# Reading a minibinder's interface with P-II, mutation by mutation

The surface in question is mostly exposed beta strand. On the nitrogen regulatory protein P-II from Betaproteobacteria, it offers a strand edge with free backbone hydrogen-bonding groups, a hydrophobic patch alongside, and a positively charged loop nearby. A 66-residue minibinder covers it.

Target sequence: MKFSAVVLIIPEEDENRAVGILKHAGATGLTILKGKGLRHNERKTFLGLGLERKESVLLCVVEKQLAMRILRSVKTEMKLDEPGGGLAFSLPLGSVVGIGLAQMQAFRREVEEDL

Starting binder sequence: DPNREYDDNRYILDTPDGPLFMRVLPLRDLDTPDGELLYLRVTLRDEAGEVLLDYEYDKDGVGPPQ

Backbone model:
Amino acid sequence: MKFSAVVLIIPEEDENRAVGILKHAGATGLTILKGKGLRHNERKTFLGLGLERKESVLLCVVEKQLAMRILRSVKTEMKLDEPGGGLAFSLPLGSVVGIGLAQMQAFRREVEEDL
Amino acid sequence: DPNREYDDNRYILDTPDGPLFMRVLPLRDLDTPDGELLYLRVTLRDEAGEVLLDYEYDKDGVGPPQ
């Protein structure tokens, strides 16, 4: 079984909605960090004001195929492709420890139901 | 490819051990329905500048965004 880290970065005010979307899509064990987003290289400071935004960073470790399902769900449900929407990506993980047997069995059931 | 647009996403993450600095550089093929991922670089540095993570995915060797 291969695992990925799914990272979702969205405006702080959208955090509770993001948690619901991730859990509904089958994510478990969410870690949430606070942070700030800085402006993109394609954006300019209007009137000389800084363009910092408070962000929530949501992290979970899931099976690789479930990670792809999660990414599709957050793209659509949080409109991530629209300006100011946010960012999501996944990172493949080599070795993972600390995943309980019940959680491993839940991941296997989710993957098999999607096939 | 000179017609590709790149996003340079920079974040400061608050952690109990101090701030971390993350940069995410995705490149997607916008001509595909789902924006096929062509390139992704994720870097994470601590406040001393030490690189904690530097992940790179480069589909078919298209090269880093500029």

Nothing here was measured: the structures and binding effects are all computed.

The binder's first strand pairs with the target's edge from K34 to L38, while its other strands lie over target L87, F89 and L91. Mutations are always in the binder. Each variant is built on the current lead, the best design so far, and compared with it; its mutations are kept only if it takes the lead.

## 1. R10M/I12Q

Q: Binder R10 and I12 form backbone hydrogen bonds with target L38 and K36. What does R10M/I12Q do?

A: It is predicted to weaken binding sharply, and the binder cannot be placed reliably. Side chains may matter even where the backbone makes the bonds: isoleucine, for example, favors a strand more than glutamine does.

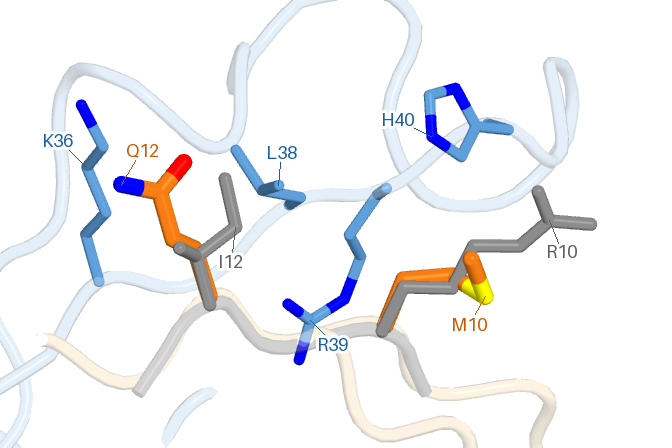
R10M/I12Q near target K36, L38, R39 and H40, with old side chains gray, new ones orange and target residues blue. Throughout, dashed lines are the polar contacts of just the one model drawn; some don't hold up in repeat predictions, and the text doesn't count them.

## 2. Y6V/P26I

Q: Binder Y6 grazes target N41, and P26, in the second strand, grazes target L87. How does Y6V/P26I fare?

A: It ranks better and becomes the current lead. The new side chains remain peripheral, but binder E5 gains a hydrogen bond to target N41 and a salt bridge to K44. Both replacements suit strands and may steady the sheet, though their contributions cannot be separated.

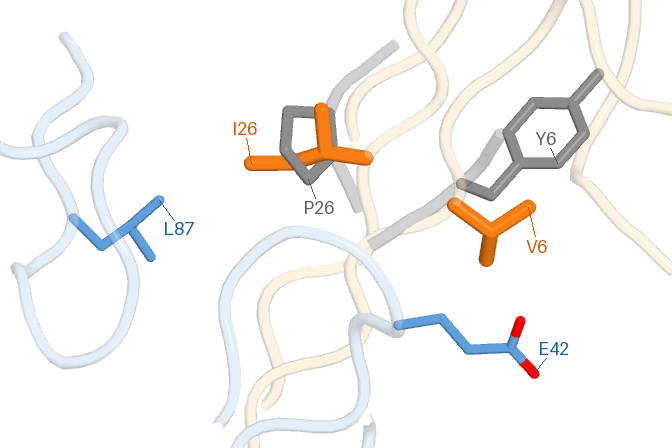
Y6V/P26I with target E42 and L87.

## 3. L13R/L30Y

Q: Binder L13 lightly touches target L33, K34, G35 and V57, while loop residue L30 rests against target R43. What follows from L13R/L30Y?

A: The predicted effect is strongly negative, with no dependable binding arrangement. A charged arginine beside hydrophobic residues is a plausible cause, but the tyrosine could also contribute.

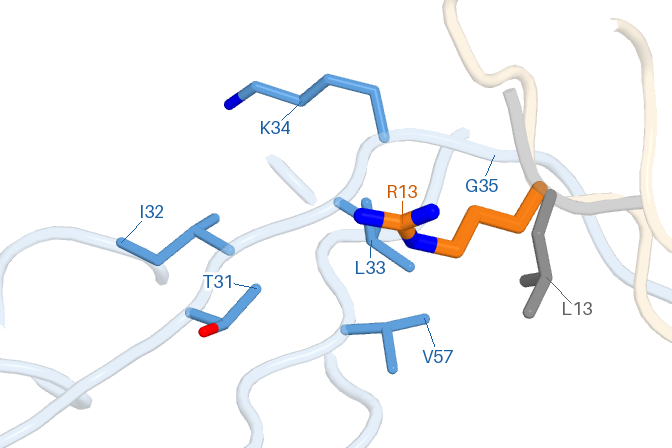
L13R, overlaid on the earlier design's pose, near target L33, K34, G35 and V57.

## 4. L40M

Q: Binder L40, in the third strand, has no consistent target contact in the current lead. What about L40M?

A: This variant is predicted to bind more tightly and takes the lead. M40 lies against target F89, which leucine reached in the starting design. Methionine's longer, flexible chain probably meets the aromatic ring more easily.

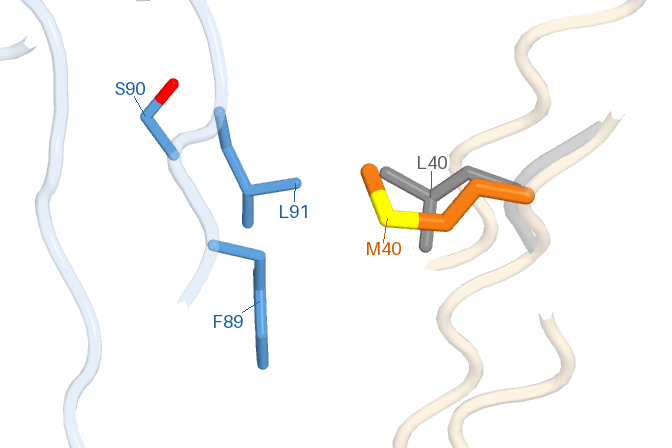
L40M beside target F89, S90 and L91.

## 5. E5R

Q: Binder E5 hydrogen-bonds to target N41, lies against R43 and forms a salt bridge with K44. What happens with E5R?

A: It ranks worse. R5 turns to target D81 for a salt bridge and a hydrogen bond, while binder D7 loses its links to target R39 and N41. The new pairing apparently cannot replace an acid's fit to the basic loop.

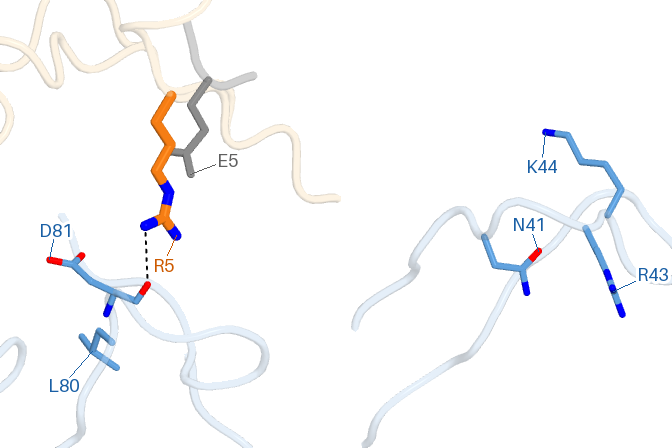
E5R with target N41, R43, K44 and D81.

## 6. L53E

Q: Binder L53, in the fourth strand, just brushes target L91. How does L53E compare?

A: It is predicted to be very damaging. E53 finds no lasting partner, and binder V42 loses its contact with target L91, although binder R28 gains a salt bridge to target D81. A charge here probably disturbs the hydrophobic packing around it.

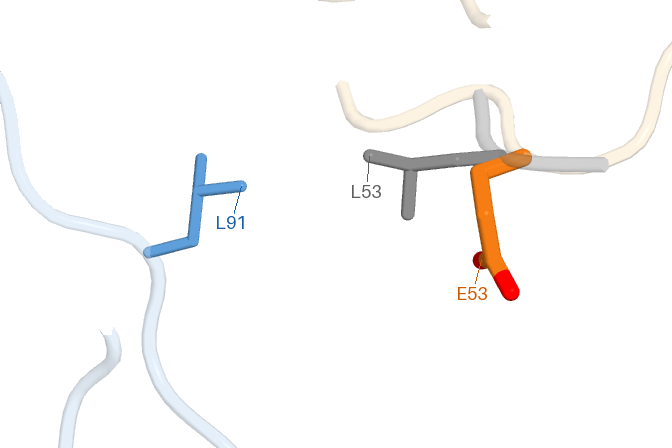
L53E near target L91.

## 7. M22W

Q: Binder M22, in the second strand, sits at the fringe of target I9 and F89. What does M22W bring?

A: Predicted binding is much weaker. W22 presses against target V7, V57 and F89, but binder Y11 loses target L87. The large ring may make its contacts at the expense of the surrounding fit.

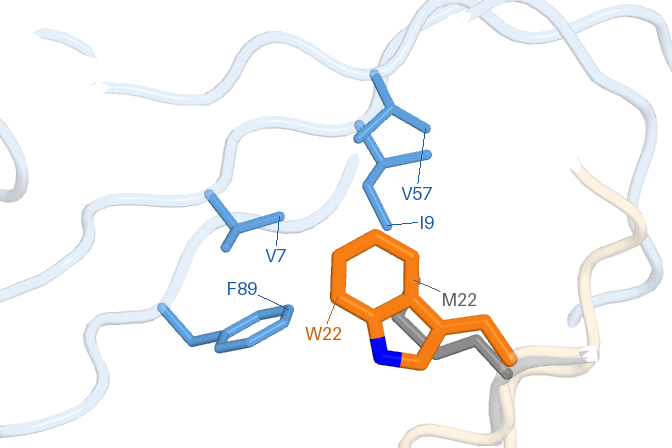
M22W among target V7, I9, V57 and F89.

## 8. Y11W/I26V

Q: Binder Y11 nestles against target I9, G37, E55 and L87, and I26 skims L87. Where does Y11W/I26V rank?

A: It ranks far worse, and its position on the target becomes uncertain. Tryptophan may not fit the space that tyrosine fills, though the valine's part is unknown.

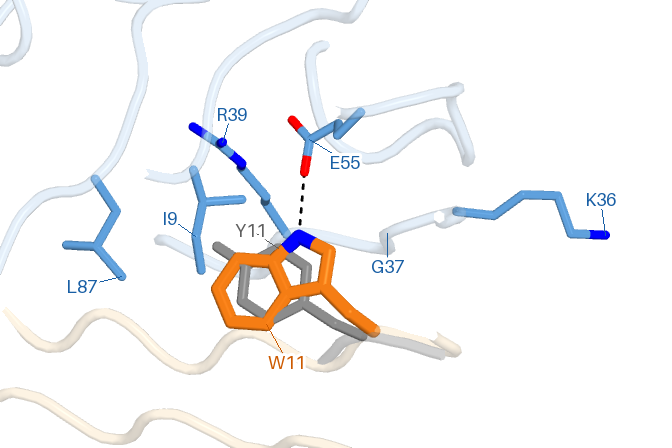
Y11W near target I9, G37, E55 and L87.

## 9. D34N/Y55V

Q: Binder loop residue D34 only grazes target K75, while Y55 covers target L91 and P92. What is the effect of D34N/Y55V?

A: The pair is predicted to weaken binding greatly. N34 keeps no regular contact, and V55 scarcely reaches target L91. Losing the ring's broad hydrophobic cover is a likely cause, perhaps along with the lost charge.

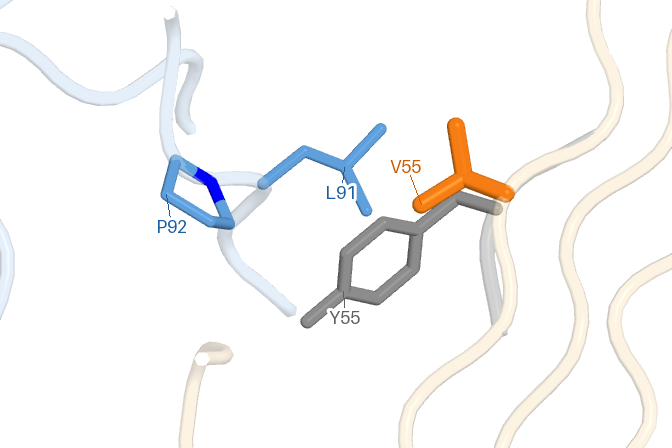
Y55V beside target L91 and P92.

## 10. E5D/Y11H

Q: Binder E5 engages target N41, R43 and K44, and Y11 contacts target I9, G37, E55 and L87. How does E5D/Y11H do?

A: The predicted effect is strongly negative. D5 keeps the hydrogen bond to target N41 and moves its salt bridge to R43. H11 stays against target I9 and hydrogen-bonds to E55, but no longer reaches G37 or L87. Tyrosine's fit may be worth more than a new polar bond, though this variant does not isolate it.

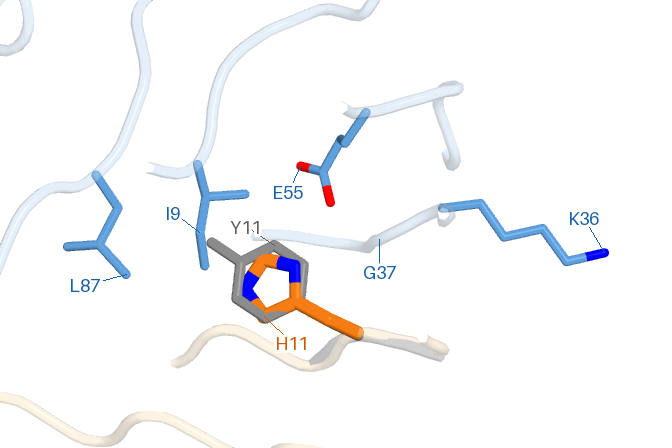
Y11H with target I9, G37, E55 and L87.

## 11. V6S/D7N

Q: Binder V6 brushes target H40 and N41, while D7 forms a salt bridge with target R39 and a hydrogen bond with N41. What comes of V6S/D7N?

A: The variant is predicted to bind more weakly. Both new residues merely skim target N41. Binder E5 also loses its salt bridge to target K44, and binder N9 its contacts with target R39 and L87. Neutralizing D7 may loosen this whole stretch, as may the less strand-friendly serine.

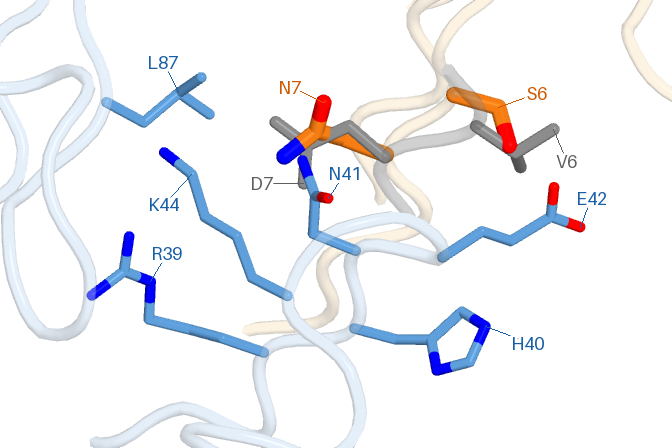
V6S/D7N near target R39, H40, N41 and K44.

## 12. R10E/L30M

Q: Binder R10 pairs through its backbone with target L38, and L30 now touches target R43 only lightly. What does R10E/L30M change?

A: It ranks much worse. E10 preserves the backbone bond, but M30 has no stable contact, and binder E5 loses its packing on the target loop and its salt bridge to K44. Adding an acid near a basic surface evidently guarantees nothing.

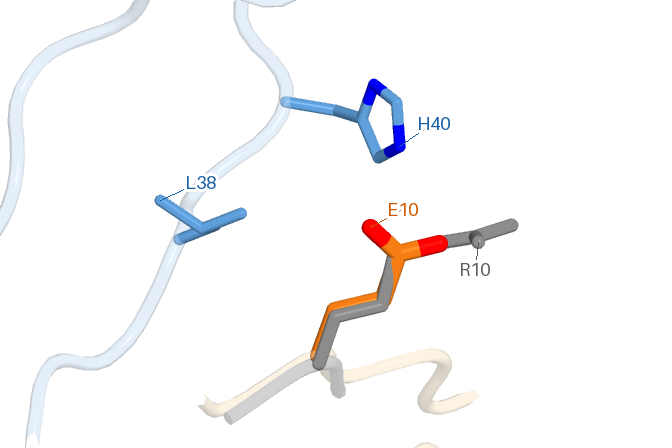
R10E beside target L38 and H40.

## 13. D14E

Q: Binder D14 lies against target K34 and shares a backbone hydrogen bond with it. How does D14E fare?

A: It is predicted to weaken binding. E14 has the same charge and keeps both interactions, so the contacts do not explain the drop.

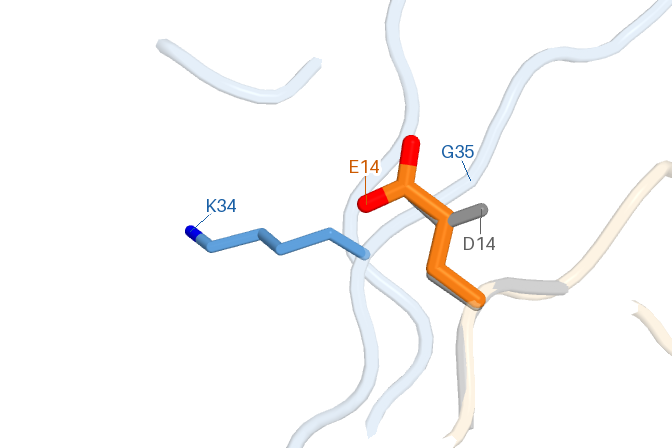
D14E next to target K34 and G35.

## 14. E5D/D7E

Q: Binder E5 and D7 form salt bridges with target K44 and R39, respectively, and both hydrogen-bond to N41. What if they trade lengths in E5D/D7E?

A: The swap ranks worse. D5 keeps only its hydrogen bond to target N41, and E7 only its salt bridge to R39. Binder V42 also slips off target L91. With net charge unchanged, each acid's reach seems to matter.

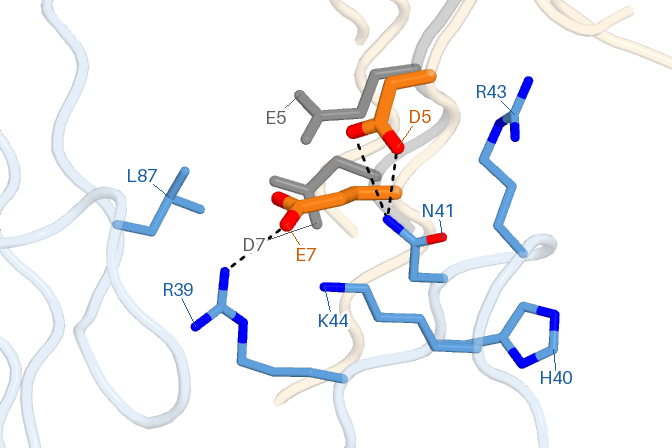
E5D/D7E with target R39, N41, R43 and K44.

## 15. D14H/M22V

Q: Binder D14 pairs with target K34, and M22 lightly touches target I9 and F89. What results from D14H/M22V?

A: The combination is predicted to be severely damaging, and no trustworthy complex emerges. Removing the acid beside a lysine or shortening the methionine could be responsible.

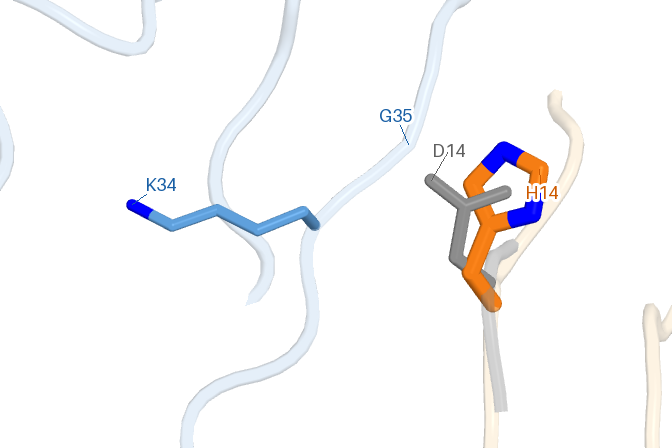
D14H, overlaid on the earlier design's pose, near target K34 and G35.

## 16. D14W

Q: Binder D14 contacts target K34 through packing and a backbone bond. What does D14W do there?

A: The predicted effect is negative. W14 keeps that bond and spreads across target K34, G35 and K36, while binder V42 loses target L91. Together with D14E, this suggests that a short acid suits the site better than extra bulk.

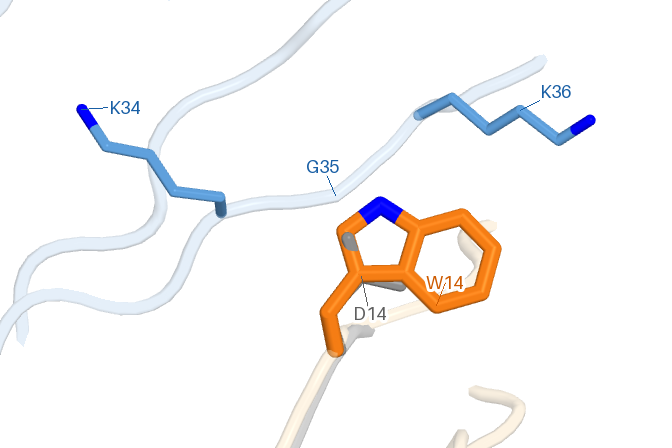
D14W along target K34, G35 and K36.

## 17. E5T

Q: Binder E5 reaches target N41, R43 and K44. How does E5T rank?

A: It ranks worse. T5 makes no persistent contact, and binder I12 stops packing against target K36. Threonine probably lacks both the length and the charge to engage the loop.

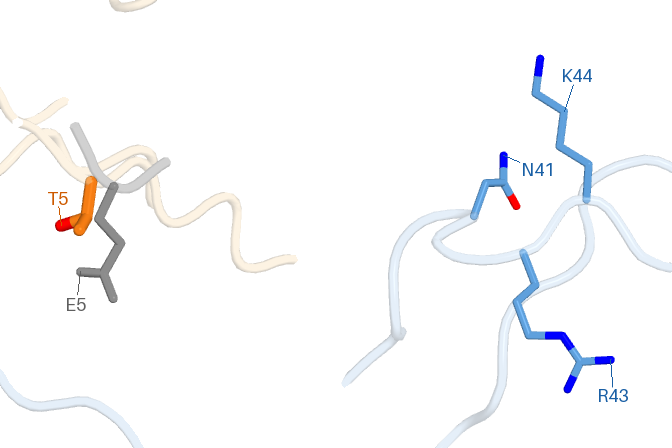
E5T near target N41, R43 and K44.

## 18. L13F/D14Q

Q: Binder L13 skims target L33, K34, G35 and V57, and D14 rests on K34. What follows from L13F/D14Q?

A: The variant is predicted to bind far more weakly. F13 settles against target I9, L33 and V57, while Q14 retains only the backbone bond. Binder N9 loses target R39 and L87, and binder V42 loses target L91. The ring may shift the binder, but the missing acid could matter too.

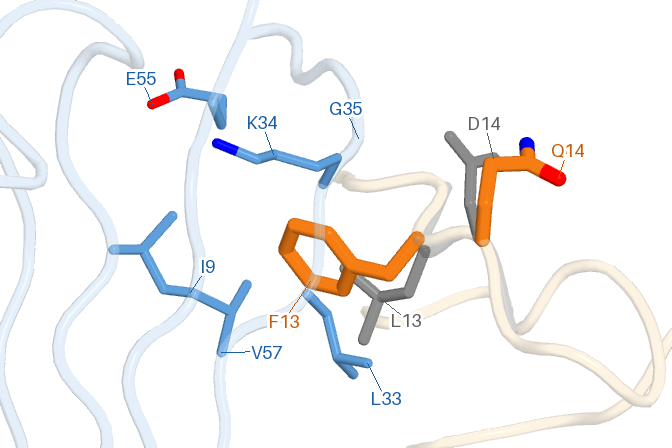
L13F/D14Q with target I9, L33, K34 and V57.

## What this target wants

The best design carries Y6V/P26I/L40M. It ranks far better than the start, and its interface is predicted with confidence.

Final binder sequence: DPNREVDDNRYILDTPDGPLFMRVLILRDLDTPDGELLYMRVTLRDEAGEVLLDYEYDKDGVGPPQ

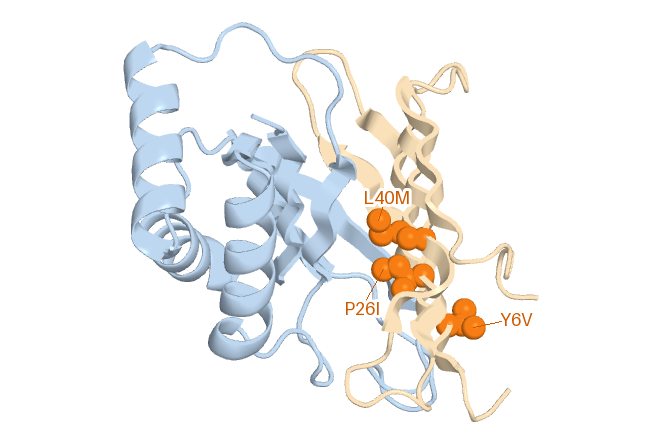
The final complex, with the target pale blue, the binder pale orange and the mutated side chains as orange spheres.

The predictions favor an intact strand pairing, in which binder D8, R10, I12 and D14 bond through their backbones to target H40, L38, K36 and K34. Position 14 does best as aspartate. Strand-friendly valine and isoleucine at positions 6 and 26 help as a pair.

At the basic end of the site, they favor acids of particular lengths: binder E5 for target N41, R43 and K44, and binder D7 for target R39 and N41. Binder N9 adds a hydrogen bond to target R39.

On the hydrophobic patch, they favor close-fitting nonpolar and aromatic side chains. Binder Y11 sits among target I9, G37, E55 and L87. Binder V24, M40 and V42 cover target L87, F89 and L91, and binder Y55 lies over target L91 and P92.

The predictions argue against a charge at binder position 53, tryptophan at 14 or 22, and removing the acid at 5. Evidence from paired mutations also cautions against replacing R10, L13 or either interface tyrosine. Extra contacts at one position often come with losses elsewhere, so the fit of the whole sheet appears to count most.